The target is prephenate dehydratase from a Lachnospiraceae bacterium.

Target sequence: MLNRIAYCGVEGAFAHIVAKKLFPDDIYVSFASFKEAYDAVVSGECERAVLPVENSYAGKVKDVVNLLDTGKLSVEGTYSFPIVQNLLGIRGSRLSDIKTVISHPKALEQCDNYIKRRGYRVTESSNTAVAAKEVLDKQDMSFAAIASLETAARYGLKVLEEKINERDDNTTTFAVVSNIKEEKEN

Starting binder sequence: MTFEELFEALEEQLRDEPEARAVVERYRRRYRREGRFTLREIRRLFRELFPFPGFSFRYERRFRALARAQ

Structure prediction before any mutation:
């Protein structure tokens, strides 16, 4: 029987990538918020969740830390995922076409010096995979997303510039959580 | 699959991680000595392996299913 692994975001989000790495044969269930993903494990809808707790650059993910502090779920362990941000446009766009970038606020922060040097306008999105989908759907050469190379491949976006984040050691740490009551013995 | 086959699969998954394989082998020897492998021991094993590169939870569900059936 396959487990259901909760994460927050769309396909291609970093949490989804981590869930696939850690649970390669399971079912991955997307939720709109950290709380909904957390609550899905509390209720038993999902067996586990993969939730971001900290980025080495941006610090603690406060909403998730607060959820973990409620003590309703057990933390199985943590997994650090190296994050490289890239500038993604629709096919046919060029770097010189870009005027506006879309991404999660933390990804925009990680690329702040790059964005300032280029003079781009910024638009926030709920996560980097959603931002990539928005750029794909807009079909406007003046828009780019900031996201992973895996996200570029998933949505068929052109990589306009690789590794635009300021730091080489940019990692996000994810917690894997499960229901405490799993420990009954036969 | 048997517990022995699952331990072998887990060691193969971790073939490039000698310290992780040593952890698996410690639990495997305990299983051979005791004749059973419990859900609590499975949880401990996977928690100890979690820090290692190359680790995944691929075989955990199968370990748990066998433990429930023994």
């Amino acid at each position: 029987m396959l487990n259901r692994i909760a994460y927050c975001g769309v396909e291609g989000a970093f949490a989804h990538i981590v869930a696939k790495k850690l649970f390669p044969d399971d079912i991955y269930v997307s939720f709109a918020s950290f709380k909904e993903a957390y609550d899905a494990v509390v209720s038993g809808e999902c067996e586990r969740a993969v939730l971001p707790v900290e980025n080495s650059y941006a610090g603690k993910v406060k909403d998730v830390v607060n959820l973990l502090d409620t003590g309703k779920l057990s933390v199985e362990g943590t997994y650090s995922f190296p994050i490289v941000q890239n500038l993604l446009g629709i096919r046919g766009s060029r770097l010189s076409d870009i005027k506006t970038v879309i991404s999660h606020p933390k990804a925009l922060e990680q690329c702040d010096n790059y964005i300032k040097r280029r003079g781009y306008r910024v638009t926030e999105s709920s996560n980097t995979a959603v931002a990539a989908k928005e750029v794909l759907d807009k079909q406007d050469m003046s828009f780019a997303a900031i996201a992973s190379l895996e996200t570029a491949a998933r949505y068929g976006l052109k990589v306009l510039e690789e590794k635009i984040n300021e730091r080489d050691d940019n990692t996000t740490t994810f917690a894997v959580v499960s229901n405490i009551k799993e420990e009954k013995e036969n | 699959m048997t517990f022995e086959e699952l331990f072998e699969a887990l060691e193969e998954q971790l073939r490039d991680e000698p310290e992780a394989r040593a952890v698996v082998e410690r639990y495997r020897r305990r299983y051979r000595r005791e004749g059973r492998f419990t859900l609590r021991e499975i949880r401990r094993l996977f928690r100890e392996l979690f820090p290692f590169p190359g680790f995944s939870f691929r075989y955990e569900r199968r370990f748990r299913a066998l433990a429930r059936a023994q």

All structures and effects on binding described here were computed by a predictive model, and none was measured.

## Mutant 1: E60N

E60N in the binder weakened predicted binding relative to the starting design, which served as the first reference. Glu60, in the binder's fourth helix, had formed a salt bridge with Arg48 on a target strand. Asparagine is shorter and uncharged, and the mutant could not be placed reliably on the target, which suggested that the charge pair helped position the helix.

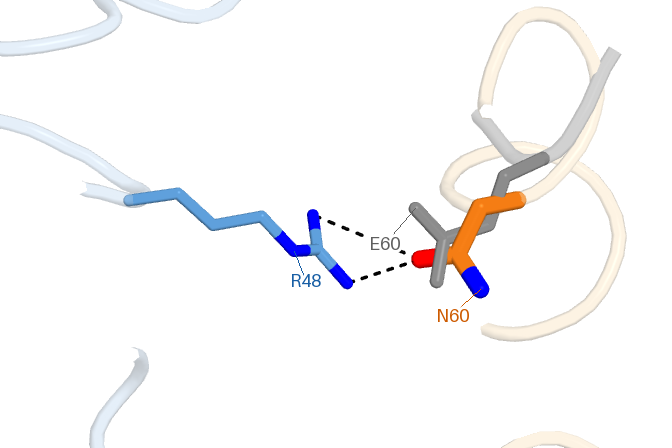
E60N beside target Arg48, with the old side chain in gray, the new one in orange and target residues in blue. Throughout, dashed lines are the polar contacts of just the one model drawn; the text goes by what most predictions agree on, which may be fewer bonds.

## Mutant 2: F50N

Against the reference, F50N was predicted to make a far poorer binder. Phe50, in the binder's third helix, had rested against target Leu22, Val176 and the strand from Glu76 to Tyr79. With asparagine there, no dependable binding arrangement emerged. The patch probably needed a nonpolar partner, since burying an amide is costly unless it finds hydrogen bonds to replace those with water.

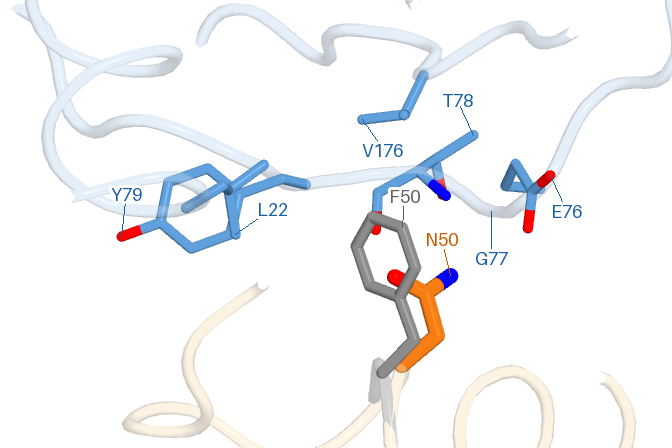
F50N, laid onto the reference pose, among target Leu22, Glu76, Gly77, Thr78, Tyr79 and Val176.

## Mutant 3: E60Q

If E60Q were made, binding would be expected to suffer. Glutamine has nearly the size and shape of the binder's Glu60 but cannot form its salt bridge with target Arg48, and the mutant's position on the target was uncertain. Together with E60N, this pointed to the negative charge as the feature that mattered.

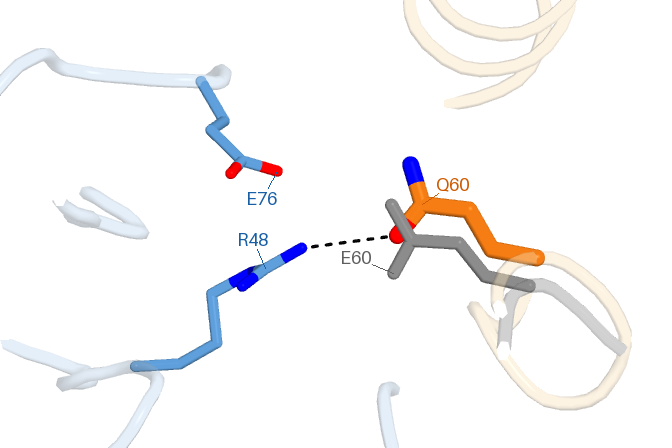
E60Q near target Arg48 and Glu76.

## Mutant 4: F57L

Per the model, F57L probably impaired recognition of the target. Phe57, in the loop before the binder's fourth helix, had made a backbone-to-backbone hydrogen bond with target Leu22 while its side chain lay against Leu22 and Phe23. The mutant gave no trustworthy complex. Leucine offers the same backbone groups, so the likely cause was a poorer fit of its smaller, branched side chain.

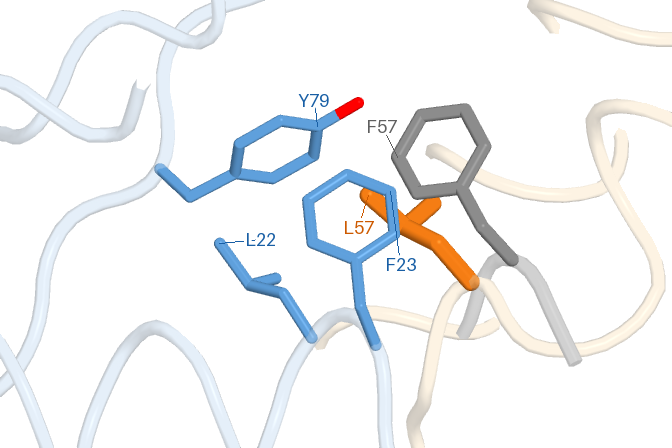
F57L near target Leu22, Phe23 and Tyr79.

## Mutant 5: R61L

R61L was predicted to reduce affinity. Arg61, in the binder's fourth helix, had hydrogen-bonded to the backbone of target Met1, leaned on Met1 and Leu2, and formed a salt bridge with Asp26. The model could not settle on a placement for the mutant. Leucine could supply nonpolar contact but neither polar interaction, so the target's N-terminal corner seemed to favor a long, charged hydrogen-bond donor.

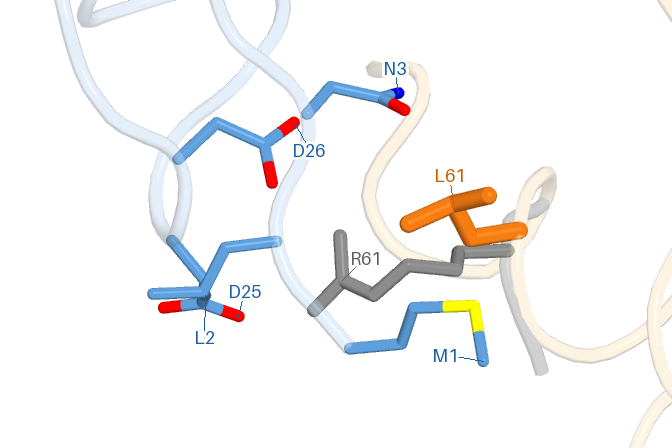
R61L near target Met1, Leu2, Asn3, Asp25 and Asp26.

## Mutant 6: S56N

S56N in the binder strengthened predicted binding and was carried forward as the new reference. In the binder's loop, Ser56 had touched target Leu22 and Pro24, and Asn56 touched the same residues. The contacts therefore did not explain the gain. Asparagine may have filled the space better or suited the loop's backbone shape, as it often does in turns.

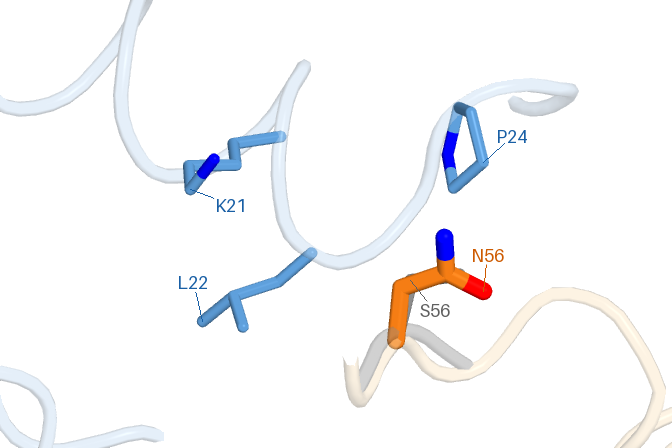
S56N beside target Lys21, Leu22 and Pro24.

## Mutant 7: F57L with Asn56 in place

Against the new reference, F57L was predicted to make a far poorer binder. The binder's Phe57 had still held its backbone hydrogen bond to target Leu22 and its contacts with Leu22 and Phe23, and leucine again left the docking uncertain. The improvement next door evidently could not compensate for losing the ring.

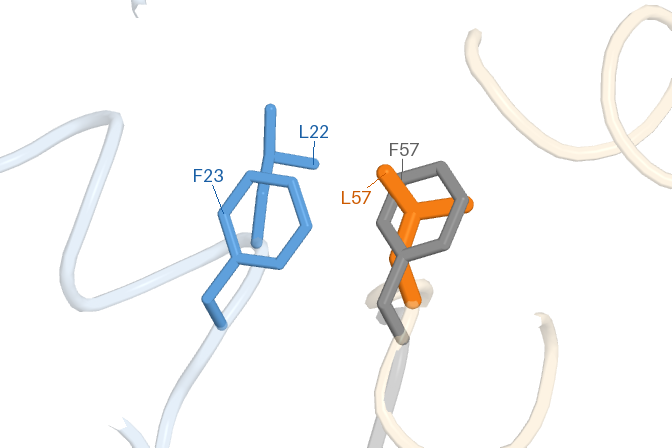
F57L in the Asn56 design, beside target Leu22 and Phe23.

## Mutant 8: N56L

If N56L were made, binding would be expected to suffer severely. The binder's Asn56 had sat against target Leu22 and Pro24, nonpolar neighbors that might seem to invite leucine, yet the mutant found no convincing position. Since serine and asparagine both supported a complex, this loop site probably called for a small polar residue.

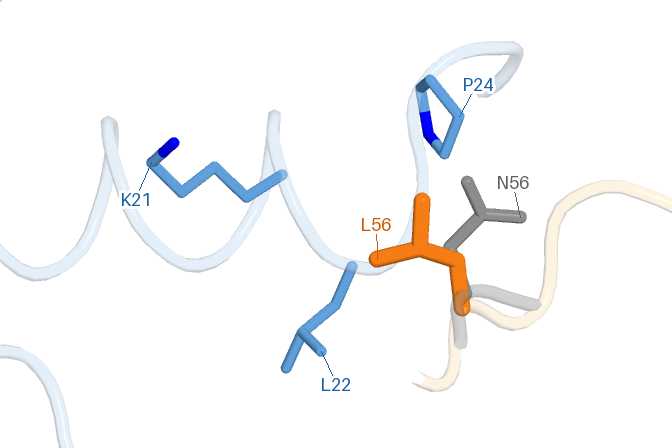
N56L beside target Lys21, Leu22 and Pro24.

## Mutant 9: F57W

Per the model, F57W probably impaired recognition of the target by a large margin. Like Phe57, the binder's Trp57 made the backbone hydrogen bond to target Leu22 and lay against Leu22 and Phe23, so the contacts did not account for the loss. With both a smaller and a larger hydrophobic residue faring badly, a close fit to the size and shape of phenylalanine was a plausible reading.

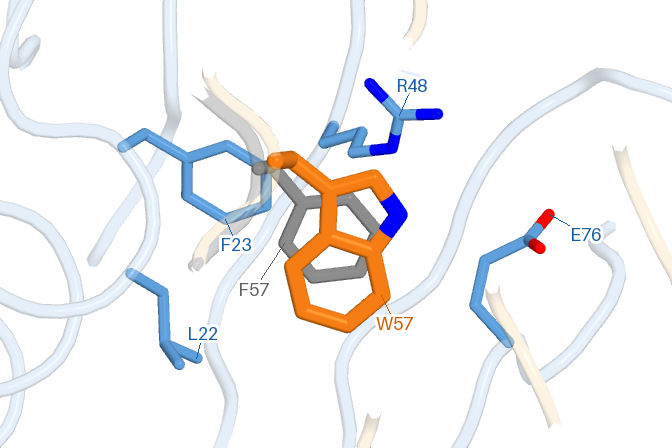
F57W near target Leu22, Phe23, Arg48 and Glu76.

## Mutant 10: R43E

R43E was predicted to lower affinity. Arg43, in the binder's third helix, had hydrogen-bonded to target Ser74 and formed salt bridges with Glu76 and Glu183, also resting against the latter. Glu43 lost these interactions and put a negative charge near Glu183, a likely source of repulsion.

Elsewhere, binder Arg47 lost its hydrogen bond to the backbone of target Val75, and binder Phe50 came away from target Leu22. Binder Phe57 gained contact with target Arg48, while binder Arg64 came close to the similarly charged target Lys181.

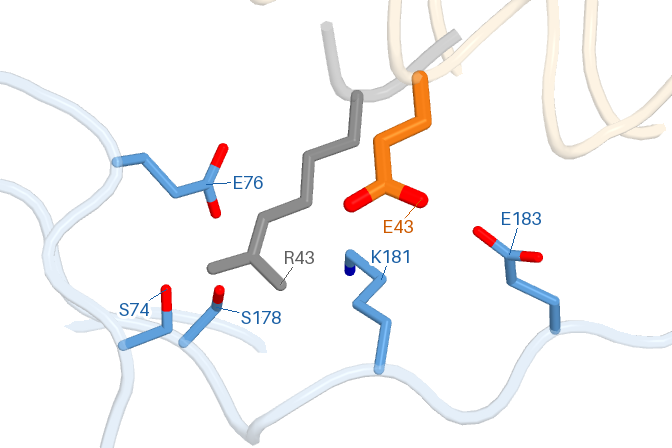
R43E near target Ser74, Glu76, Ser178, Lys181 and Glu183.

## Mutant 11: R68Y

R68Y in the binder weakened predicted binding. In the reference, Arg68 near the end of the binder's fourth helix had formed a salt bridge with Glu185 in the target's C-terminal tail. Tyr68 made no lasting contact, and binder Glu60 now lay near the like charge of target Glu76. Even at this edge of the interface, a positive charge appeared useful.

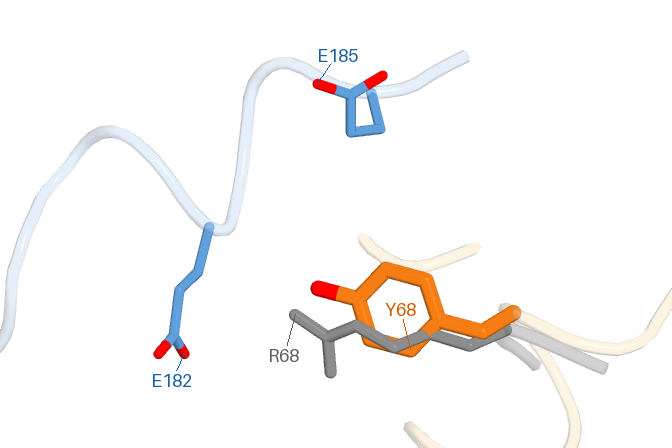
R68Y near target Glu182 and Glu185.

## Mutant 12: R64K

Against the reference, R64K was predicted to make a better binder, and the mutant became the reference, now carrying S56N/R64K. Arg64, in the binder's fourth helix, had sat near target Arg48, an unfavorable pairing of positive charges. Lys64 remained near Arg48 but added a salt bridge with target Glu183, which may have offset the repulsion. Binder Phe57 also gained contact with Arg48, while binder Arg47 lost its hydrogen bond to the backbone of target Val75.

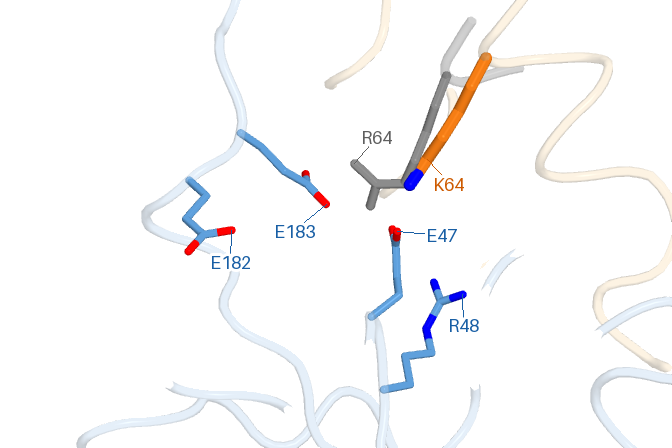
R64K near target Glu47, Arg48, Glu182 and Glu183.

## Mutant 13: R43Y

If R43Y were made, binding would be expected to weaken. In this reference the binder's Arg43 had only grazed target Ile180 and Glu183, and Tyr43 kept no consistent contact at all. Since both an acidic and a neutral replacement had done worse, arginine probably contributed through attraction to this acidic region even without a close pairing.

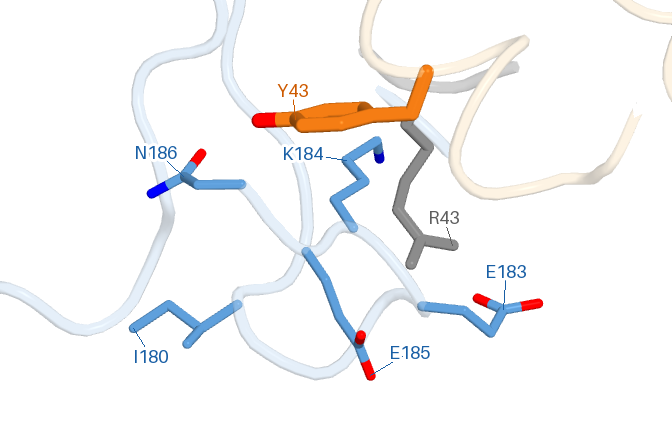
R43Y near target Ile180, Glu183, Lys184, Glu185 and Asn186.

## Mutant 14: N56L with Lys64 in place

Per the model, N56L probably impaired recognition of the target severely. The binder's Asn56 had again nestled against target Leu22 and Pro24, and with leucine the complex was again poorly defined. The repeat in a different background reinforced the inference that this loop position preferred a small polar side chain.

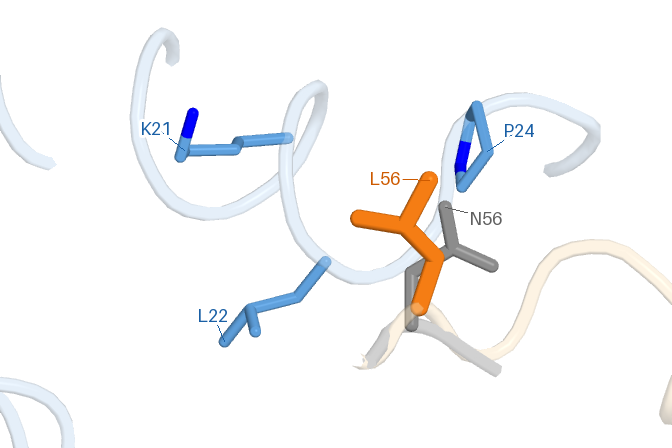
N56L in the Lys64 design, beside target Lys21, Leu22 and Pro24.

## Mutant 15: F50V

F50V was predicted to enhance affinity and was kept. The binder's Phe50 had covered target Leu22, Glu76, Gly77, Thr78 and Val176, whereas Val50 sat more compactly on Gly77, Thr78 and Tyr79. In the same helix, Arg43 regained its hydrogen bond to target Ser74 and its salt bridge with Glu76, and Arg47 came to rest against Glu76. Binder Phe57 lost contact with target Arg48, as did binder Arg58 with target Pro24.

The smaller side chain may have let the helix seat better on the target strand. Taken with F50N, this suggested that the site needed nonpolar character but no aromatic ring.

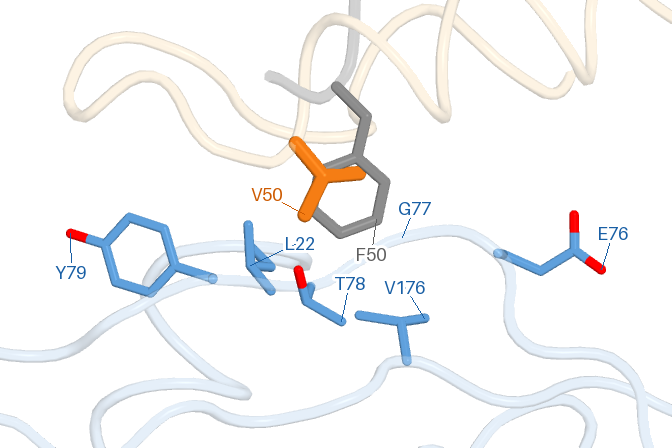
F50V among target Leu22, Glu76, Gly77, Thr78, Tyr79 and Val176.

## The final design

The best design overall carried F50V/S56N/R64K. It was predicted to bind far better than the starting design, with a confidently modelled interface.

Final binder sequence: MTFEELFEALEEQLRDEPEARAVVERYRRRYRREGRFTLREIRRLFRELVPFPGFNFRYERRFKALARAQ

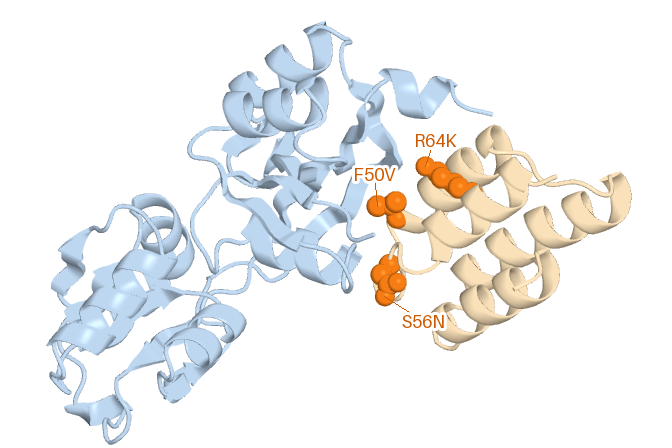
The final complex, with the target in pale blue, the binder in pale orange and the side chains that differ from the start as orange spheres.

## What the target wants from a binder

The predictions favored a binder that gripped both the target's Ser74 to Tyr79 strand and its Lys21 to Asp25 segment. On the strand, binder position 50 did best with a compact nonpolar valine and poorly with asparagine. Beside it, Arg43 engaged target Ser74 and Glu76, and Arg47 again hydrogen-bonded to the backbone of target Val75. Glutamate and tyrosine at position 43 were both disfavored.

In the final model, the binder's loop used the backbones of Phe52, Pro53 and Phe55 to hydrogen-bond with target Lys21, while Phe57 bonded to the Leu22 backbone and lay against Leu22, Phe23 and Val176. The predictions favored phenylalanine over leucine or tryptophan at 57, and asparagine over serine or leucine at 56. Binder Arg58 paired with target Asp25, though it was never varied.

Along the fourth helix, the predictions favored Glu60 opposite target Arg48, Arg61 at the target's N-terminus, lysine over arginine at 64, and arginine over tyrosine at 68. The salt bridges seen earlier for Lys64 and Arg68 were absent from the final model, so those explanations were less secure, and Lys64 still lay near the like charge of Arg48. Overall, the predictions argued against neutralizing the charged positions tested or adding hydrophobic bulk to the loop.